# A minibinder for a TlpA family protein disulfide reductase

A tryptophan, with its broad indole ring, is the landmark of this site on a bacterial TlpA family protein disulfide reductase. It sits in a loop just before the Cys-Gly-Pro-Cys motif typical of thioredoxin-like proteins. The binder is a helical miniprotein of 66 residues.

Target sequence: MSRAVRLPALLSQPWGINRLLGLKDVDGKPVKSSDFAGKVVILDFWATWCGPCRQEIPGFVELQKQYGKEGLVIVGVSLDDQGPKIVKPFMKKYEINYPIVMDDGKTADLFGGVEAIPTTFVIDREGKIAHKHVGYAPKNQFEKEIKALLK

Starting binder: SSEIKRLRRIIRIWEKYEGFDVAFMLKNIRALKERVKNGSFDKYLSKEEKEELIRKLSRIEKKMSQ

Structure prediction before any mutation:
């Protein structure tokens, strides 16, 4: 008889990605659950002032381009206190091709607390957190993880 | 409130920061300190919370200027 075994409080929740509902992108539009339905998600907590965060961006842009049609969605959660006015020009400069949403002061807690950036979650098609990275991680590490989850 | 929670998290990240590009981070620390001082968050902060944030931001600013 299988028992209901809870993972640690953060990781036991089957709808990790649903914790983003109600956050607004850089244009003020709220995210919807349909944006992520059936997708593998890389969720990246970052800020423009964070050097190691910026180091990851070119790799994320490449991954989104390469795996988007296979069901990858990358989402950045910006901790920039100055808001979309500082993030939007940055997205243009770095050619960010994936959604950026603005942190609302609660979302990091819902993901178990984010006390260093970058912090990145890799979320499976069922919306469950499969991997967590604290600090810089290279593109090929993310690629390995998402390929396993895409198929 | 969620605003002070958000500001305190950013400050904790700055307090523990050991990465590169400190000059750009320092500009952001100074900008946040000025916004706290000029009342941009007064709706969400008690007097004591405001003073706490200013003290922490000043300490980080000094540390990162060295």
């Amino acid at each position: 008889m299988s028992r209901a075994v809870r993972l640690p409080a953060l990781l036991s929740q089957p709808w990790g990605i649903n914790r983003l509902l109600g956050l607004k992108d850089v244009d003020g539009k709220p995210v919807k659950s349909s944006d992520f339905a059936g997708k593998v998600v890389i969720l990246d907590f970052w800020a423009t002032w964070c050097g190691p965060c910026r180091q990851e961006i070119p790799g994320f842009v490449e991954l989104q381009k390469q795996y988007g049609k296979e069901g990858l969605v990358i989402v950045g959660v910006s901790l920039d206190d100055q808001g979309p006015k500082i993030v939007k020009p940055f997205m243009k400069k770095y050619e960010i091709n994936y959604p950026i949403v603005m942190d609302d002061g609660k979302t990091a807690d819902l993901f178990g607390g984010v006390e260093a950036i970058p912090t990145t979650f890799v979320i499976d098609r069922e919306g469950k957190i499969a991997h967590k990275h604290v600090g810089y991680a290279p593109k090929n590490q993310f690629e390995k993880e998402i390929k396993a989850l895409l198929k | 409130s969620s605003e002070i929670k958000r500001l305190r998290r950013i400050i904790r990240i700055w307090e523990k920061y050991e990465g590169f590009d400190v000059a750009f981070m320092l500009k952001n620390i100074r900008a946040l300190k000025e916004r706290v001082k000029n009342g941009s968050f007064d709706k969400y902060l008690s007097k004591e919370e405001k003073e706490e944030l200013i003290r922490k931001l000043s300490r980080i600013e000094k540390k990162m200027s060295q």

The effect of each edit is inferred from modelled complexes, so structures and outcomes alike are computed, not measured.

That tryptophan is the target's Trp49. At the start, the binder surrounds it with Ile10, Ile13 and Trp14 from helix 1 and Phe24, Met25 and Asn28 from helix 2. Salt bridges reach the target's Arg54, Asp81, Asp109 and Glu115. In each round, a script edits the binder of the best design so far.

## The first two helices and their connecting loop

Round 1 is Arg12Ser + Tyr17His + Phe20Ile + Asn28Phe, and its predicted affinity is far lower than that of the starting design. Arg12 originally pairs with the target's Glu115, while Asn28 rests on the target's Trp49 and hydrogen-bonds to its Gln82. Serine cannot form that salt bridge, and phenylalanine cannot form that hydrogen bond. The variant has no reliable placement on the target, however, so its contacts cannot be read and no single edit can be blamed.

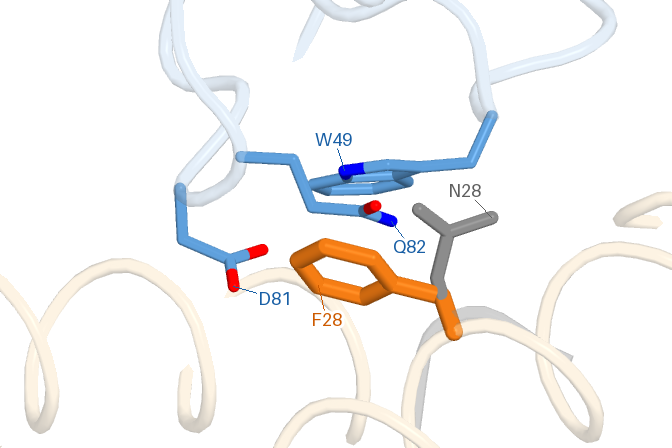
Asn28Phe laid onto the earlier pose, with the old side chain gray, the new one orange and the target's Trp49, Asp81 and Gln82 blue. Each close-up shows one of several predicted models, with close polar atoms joined by dashes; the discussion ignores those that don't recur across predictions.

Round 2 puts Ser2Thr + Lys16Leu + Asp21His + Ala31Glu on the binder, and predicted binding is sharply down. No dependable pose emerges. Lys16 and Ala31 only graze the target beforehand, and Ser2 lies against its Lys106. Removing the charge that pairs Asp21 with the target's Arg54 is one plausible cost.

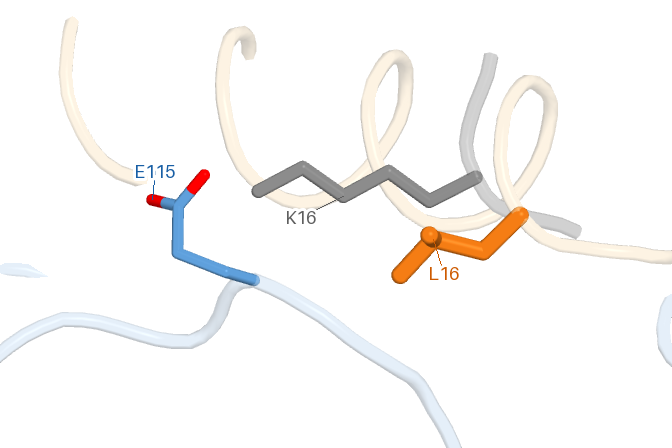
Lys16Leu laid onto the earlier pose, beside the target's Glu115.

In round 3, Lys5Tyr probably makes no difference to predicted binding. The helix 1 lysine forms a salt bridge with the target's Asp109. Tyrosine hydrogen-bonds to the same residue and leans on the target's Gly105, whose backbone also gains a hydrogen bond from the binder's Arg9. The exchange looks even, and Lys5 stays.

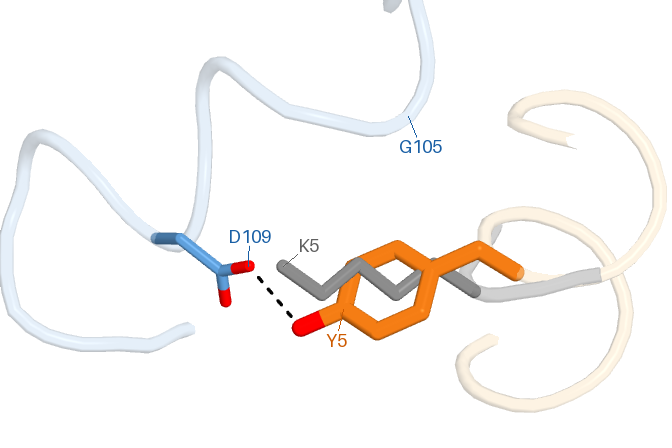
Lys5Tyr with the target's Gly105 and Asp109.

In round 4, Ile10Val + Phe20Tyr + Asn28Asp + Arg35Glu appears to compromise predicted binding severely. The pose is too uncertain to interpret, but Arg35 previously pairs with the target's Asp81, which a glutamate would be expected to repel. Asp28 adds further negative charge nearby, and Val10 offers less surface to the target's Trp49. The starting design remains the best design so far.

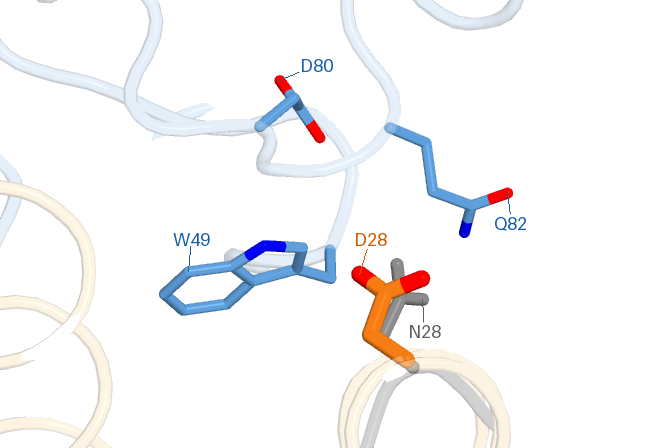
Asn28Asp laid onto the earlier pose, among the target's Trp49, Asp80 and Gln82.

## Around the target's Trp49 and Asp81

Round 5 is Phe24Asp, whose predicted affinity is higher than that of the best design so far. On helix 2, phenylalanine lies against the target's Thr48 and Trp49. Aspartate gives up Thr48, still touches Trp49 and forms a salt bridge with the target's Arg54. This suggests that a complementary charge is worth more here than a large nonpolar ring. The edit is carried forward.

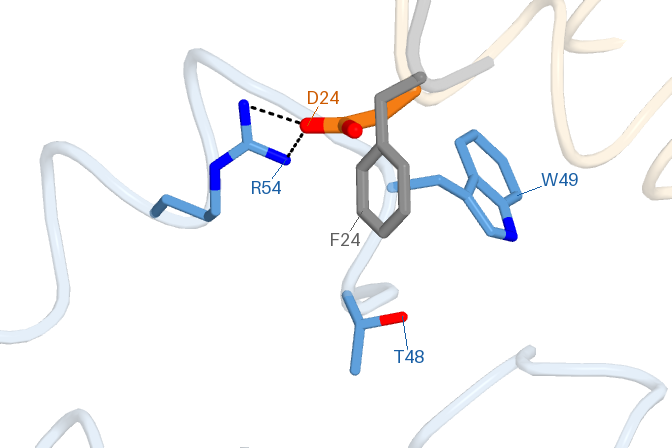
Phe24Asp with the target's Thr48, Trp49 and Arg54.

Round 6 puts Phe41Tyr on the binder, and predicted binding is flat. This helix 3 phenylalanine has no lasting contact with the target, and tyrosine only brushes the target's Asp81. An extra hydroxyl at the fringe seems to offer little, so Phe41 stays.

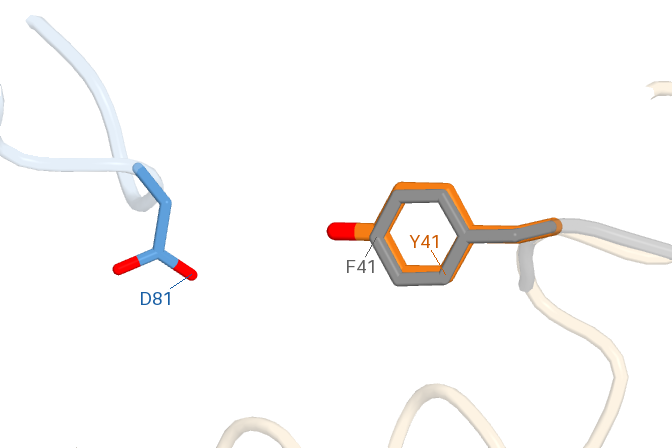
Phe41Tyr near the target's Asp81.

In round 7, Arg6Phe + Ile13Lys + Lys16Gln + Tyr17Asn probably impairs predicted binding by a wide margin. Beforehand, Arg6 lies along the target's Asp103, Asp104 and Gly105, and Ile13 sits against its Trp49, Glu115 and Ile117. The edits take a positive charge from an acidic patch and put one into a partly nonpolar contact. Either could hurt, but there is no trustworthy pose to tell from, and the set is dropped.

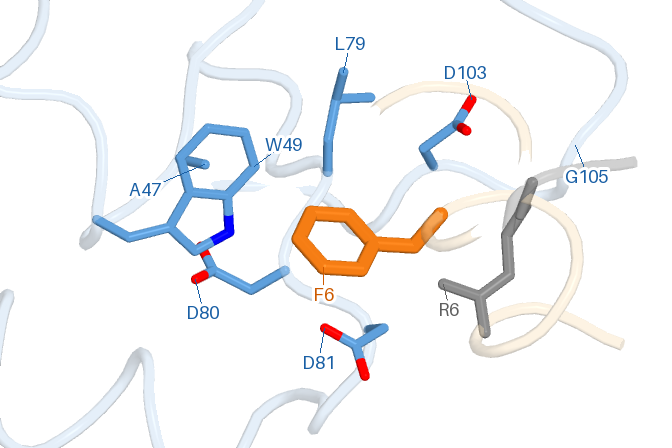
Arg6Phe laid onto the earlier pose, with target residues including Asp81, Asp103 and Gly105.

In round 8, Trp14Met + Asn28Pro + Arg35Lys + Leu53Phe appears to boost predicted binding. Met14 and Pro28 both keep contact with the target's Trp49, although proline loses the hydrogen bond to its Gln82. Lys35 preserves the salt bridge to the target's Asp81, and position 53, on helix 4, has no sustained target contact before or after.

Helix 1 also changes partners. Arg6 leaves the target's Asp104 and forms a salt bridge with Asp81, Arg9 trades its salt bridge to the target's Glu115 for packing against Val114, and Ile10 leaves Trp49. The binder may be seating itself differently, though no one edit can take the credit. All four are carried forward.

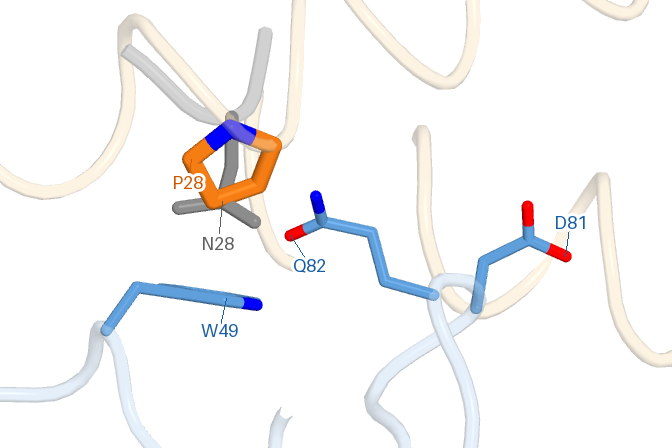
Asn28Pro with the target's Trp49, Asp81 and Gln82.

## The target's cysteine motif and the Val114 to Ile117 loop

Round 9 is Leu7Met + Ile13Val + Phe20Leu + Met25Thr, with predicted affinity far lower than that of the best design so far. Phe20, in the binder's loop, now covers the target's Gly51, Pro52 and Gln55, and leucine holds none of them. Val13 keeps the target's Ile117 but swaps Glu115 for Trp49 and Ala116. Thr25 still touches Trp49, and Met7 loses a marginal contact with the target's Asp81. The binder's Arg9 also lets go of the target's Val114, so the damage may be spread widely. The set is dropped.

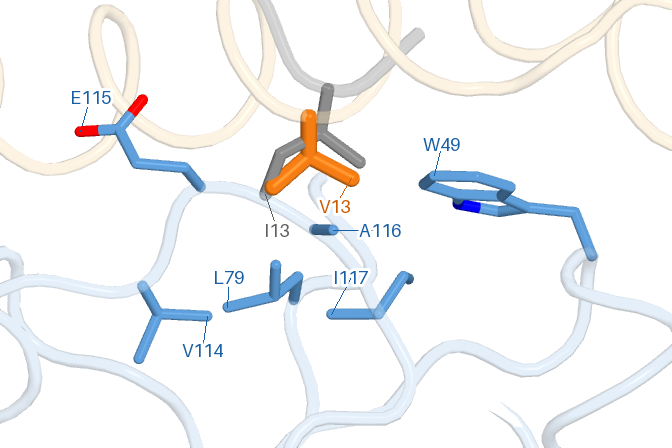
Ile13Val with target residues including Trp49, Glu115, Ala116 and Ile117.

Round 10 puts Phe20Leu alone on the binder, and predicted binding is down. Leucine again loses the target's Gly51, Pro52 and Gln55. The binder's Tyr17 also leaves the target's Trp49, Cys50 and Gly51, hydrogen-bonding to the backbone of Ile117 instead. A flat ring probably suits the glycine-proline surface and helps position the whole loop, so Phe20 stays. The drop is smaller than in round 9, suggesting that the other edits there add to the loss.

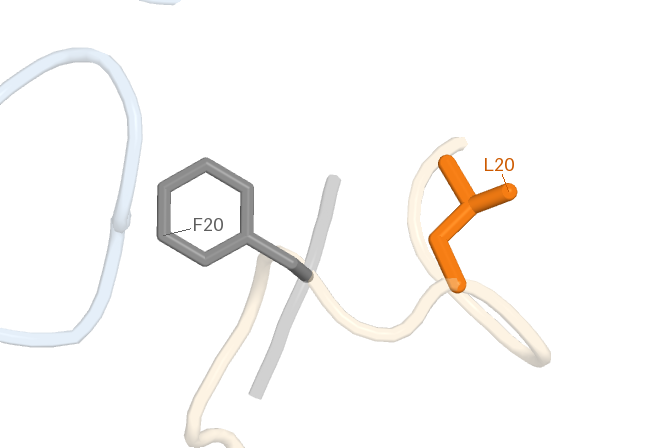
Phe20Leu with the old binder laid onto the new pose, where no target residue is close enough to be drawn.

In round 11, Arg6Ser + Arg9Val + Ile13Tyr + Gly19Lys probably impairs predicted binding heavily, and no convincing pose is found. Arg6 had paired with the target's Asp81, while Arg9 had paired with its Asp109 and hydrogen-bonded to its Val114 backbone. Short, neutral side chains cannot replace those links. Tyr13 also adds bulk beside the target's Ile117, and Lys19 may restrict the binder's loop. None is kept.

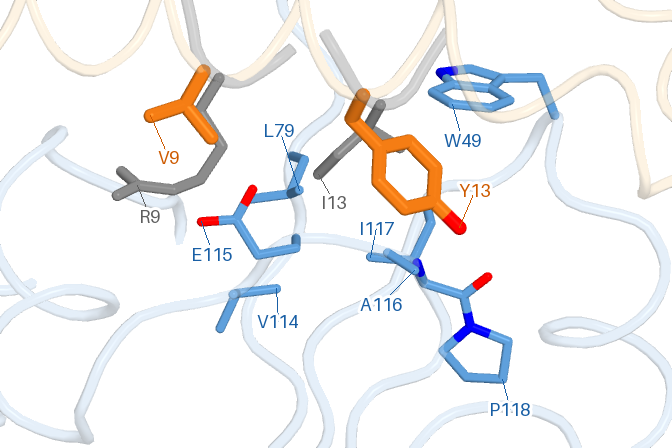
Ile13Tyr + Arg9Val laid onto the earlier pose, with target residues including Trp49, Val114, Glu115 and Ile117.

In round 12, Met25Gln appears to compromise predicted binding greatly. Methionine on helix 2 rests against the target's Trp49, whereas glutamine finds no stable partner. The binder's Tyr17 loses Trp49 too, and its Phe20 loses the target's Gln55. The two side chains are similar in length, so the likely difference is that a thioether suits an indole ring better than a polar amide does. Met25 stays.

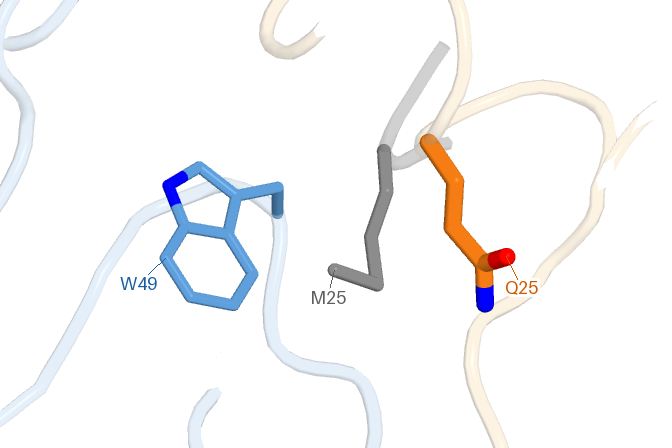
Met25Gln beside the target's Trp49.

## The charged contacts

Round 13 is Arg6Lys + Arg9Ala + Ile10Val + Phe41Ile, and predicted affinity is far lower. Lys6 stays by the target's Gly105 and hydrogen-bonds to its Asp103 backbone, but misses the salt bridge to Asp81. Ala9 holds none of arginine's contacts, Val10 only skims the target's Leu79, and Ile41 loses a faint touch on Asp81. Shortening several helix 1 side chains together probably loosens its grip, and the set is dropped.

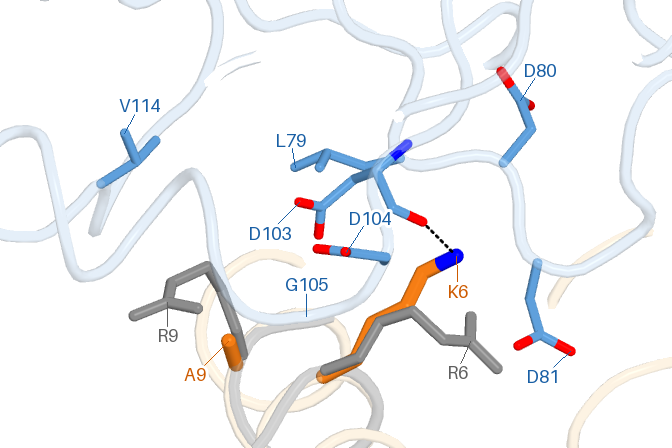
Arg6Lys + Arg9Ala with target residues including Asp81, Asp103, Gly105 and Val114.

Round 14 puts Arg6Asn + Phe20Trp + Asp21Asn + Lys35Glu on the binder, and predicted binding is steeply down. The edits remove the positive charges that pair with the target's Asp81 and neutralize a partner of its Arg54. With those changes and no settled pose, the round cannot show whether tryptophan itself fits at position 20. The edits are discarded.

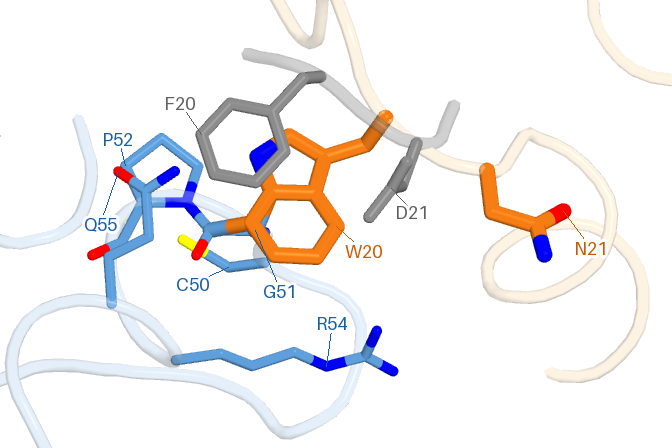
Phe20Trp + Asp21Asn with the target's Cys50, Gly51, Pro52, Arg54 and Gln55.

In round 15, Lys5Glu + Arg6Ile + Ala31Gln + Lys35His probably impairs predicted binding drastically. Again the placement is unreliable. Glu5 would face the like charge of the target's Asp109, and neither isoleucine nor a mostly neutral histidine is a good partner for its Asp81. Gln31 also adds bulk where alanine meets the target's Gln82. The set is dropped.

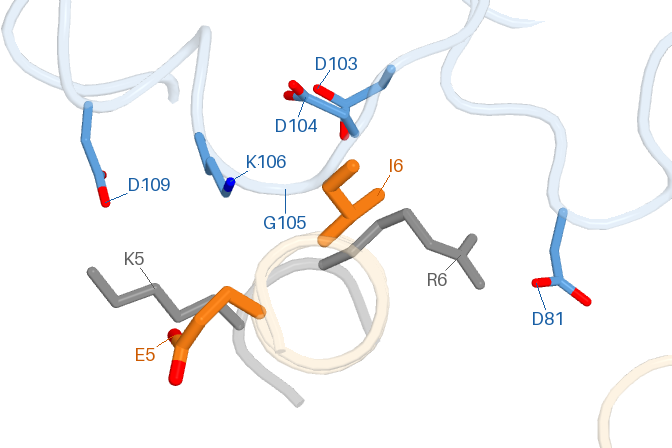
Arg6Ile + Lys5Glu laid onto the earlier pose, with target residues including Asp81, Asp103, Gly105 and Asp109.

In round 16, Arg6Tyr appears to compromise predicted binding severely. Tyrosine touches the target's Asp81 and Gly105 and hydrogen-bonds to its Leu79 backbone, but the salt bridge is gone. The binder's Arg9 also loses its packing against the target's Val114. Since lysine misses that salt bridge as well in round 13, the position seems to need arginine's reach and guanidinium group as well as its charge. Arg6 stays.

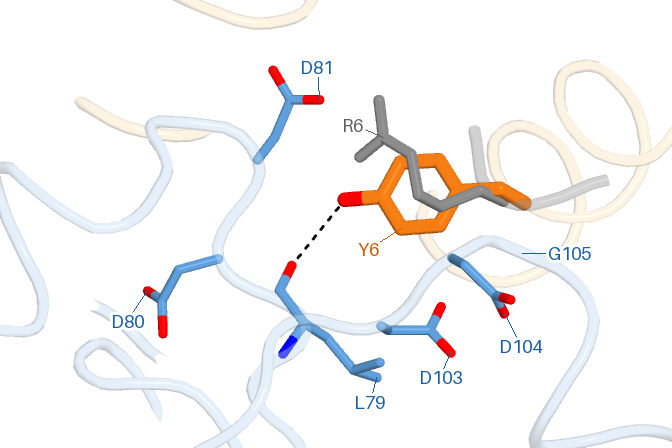
Arg6Tyr with target residues including Leu79, Asp81, Asp103 and Gly105.

## What this target wants from a binder

The best design overall comes from round 8 and carries Trp14Met + Phe24Asp + Asn28Pro + Arg35Lys + Leu53Phe. Its modelled interface is confident, and its predicted binding is far better than at the start.

Final binder: SSEIKRLRRIIRIMEKYEGFDVADMLKPIRALKEKVKNGSFDKYLSKEEKEEFIRKLSRIEKKMSQ

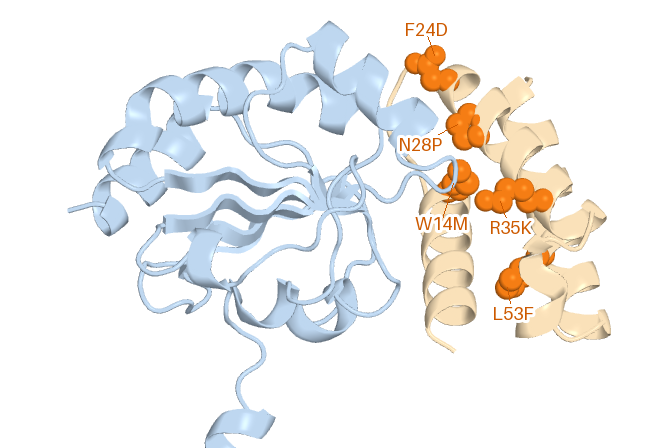
The whole final complex, with the target pale blue, the binder pale orange and the side chains that differ from the start as orange spheres.

The predictions favor nonpolar cover for the target's Trp49, supplied by the binder's Met14, Tyr17, Met25 and Pro28, with Phe20 over the adjoining Gly51 and Pro52. They also favor matched charges around it: the binder's Asp21 and Asp24 for the target's Arg54, Arg6 and Lys35 for Asp81, Arg9 for Asp109, and Arg12 for Glu115. Isoleucines at binder positions 10 and 13 meet the target's Leu79 and Ile117.

Single edits give the firmest support to Arg6, Phe20, Asp24 and Met25, while the other preferences rest on grouped edits and modelled contacts. Positions 5 and 41 tolerate tyrosine without predicted gain. The predictions argue against replacing Arg6, exchanging the ring at position 20 for leucine, or putting a polar residue at position 25. More tentatively, they warn against shortening Arg9 or facing the target's acidic residues with acids.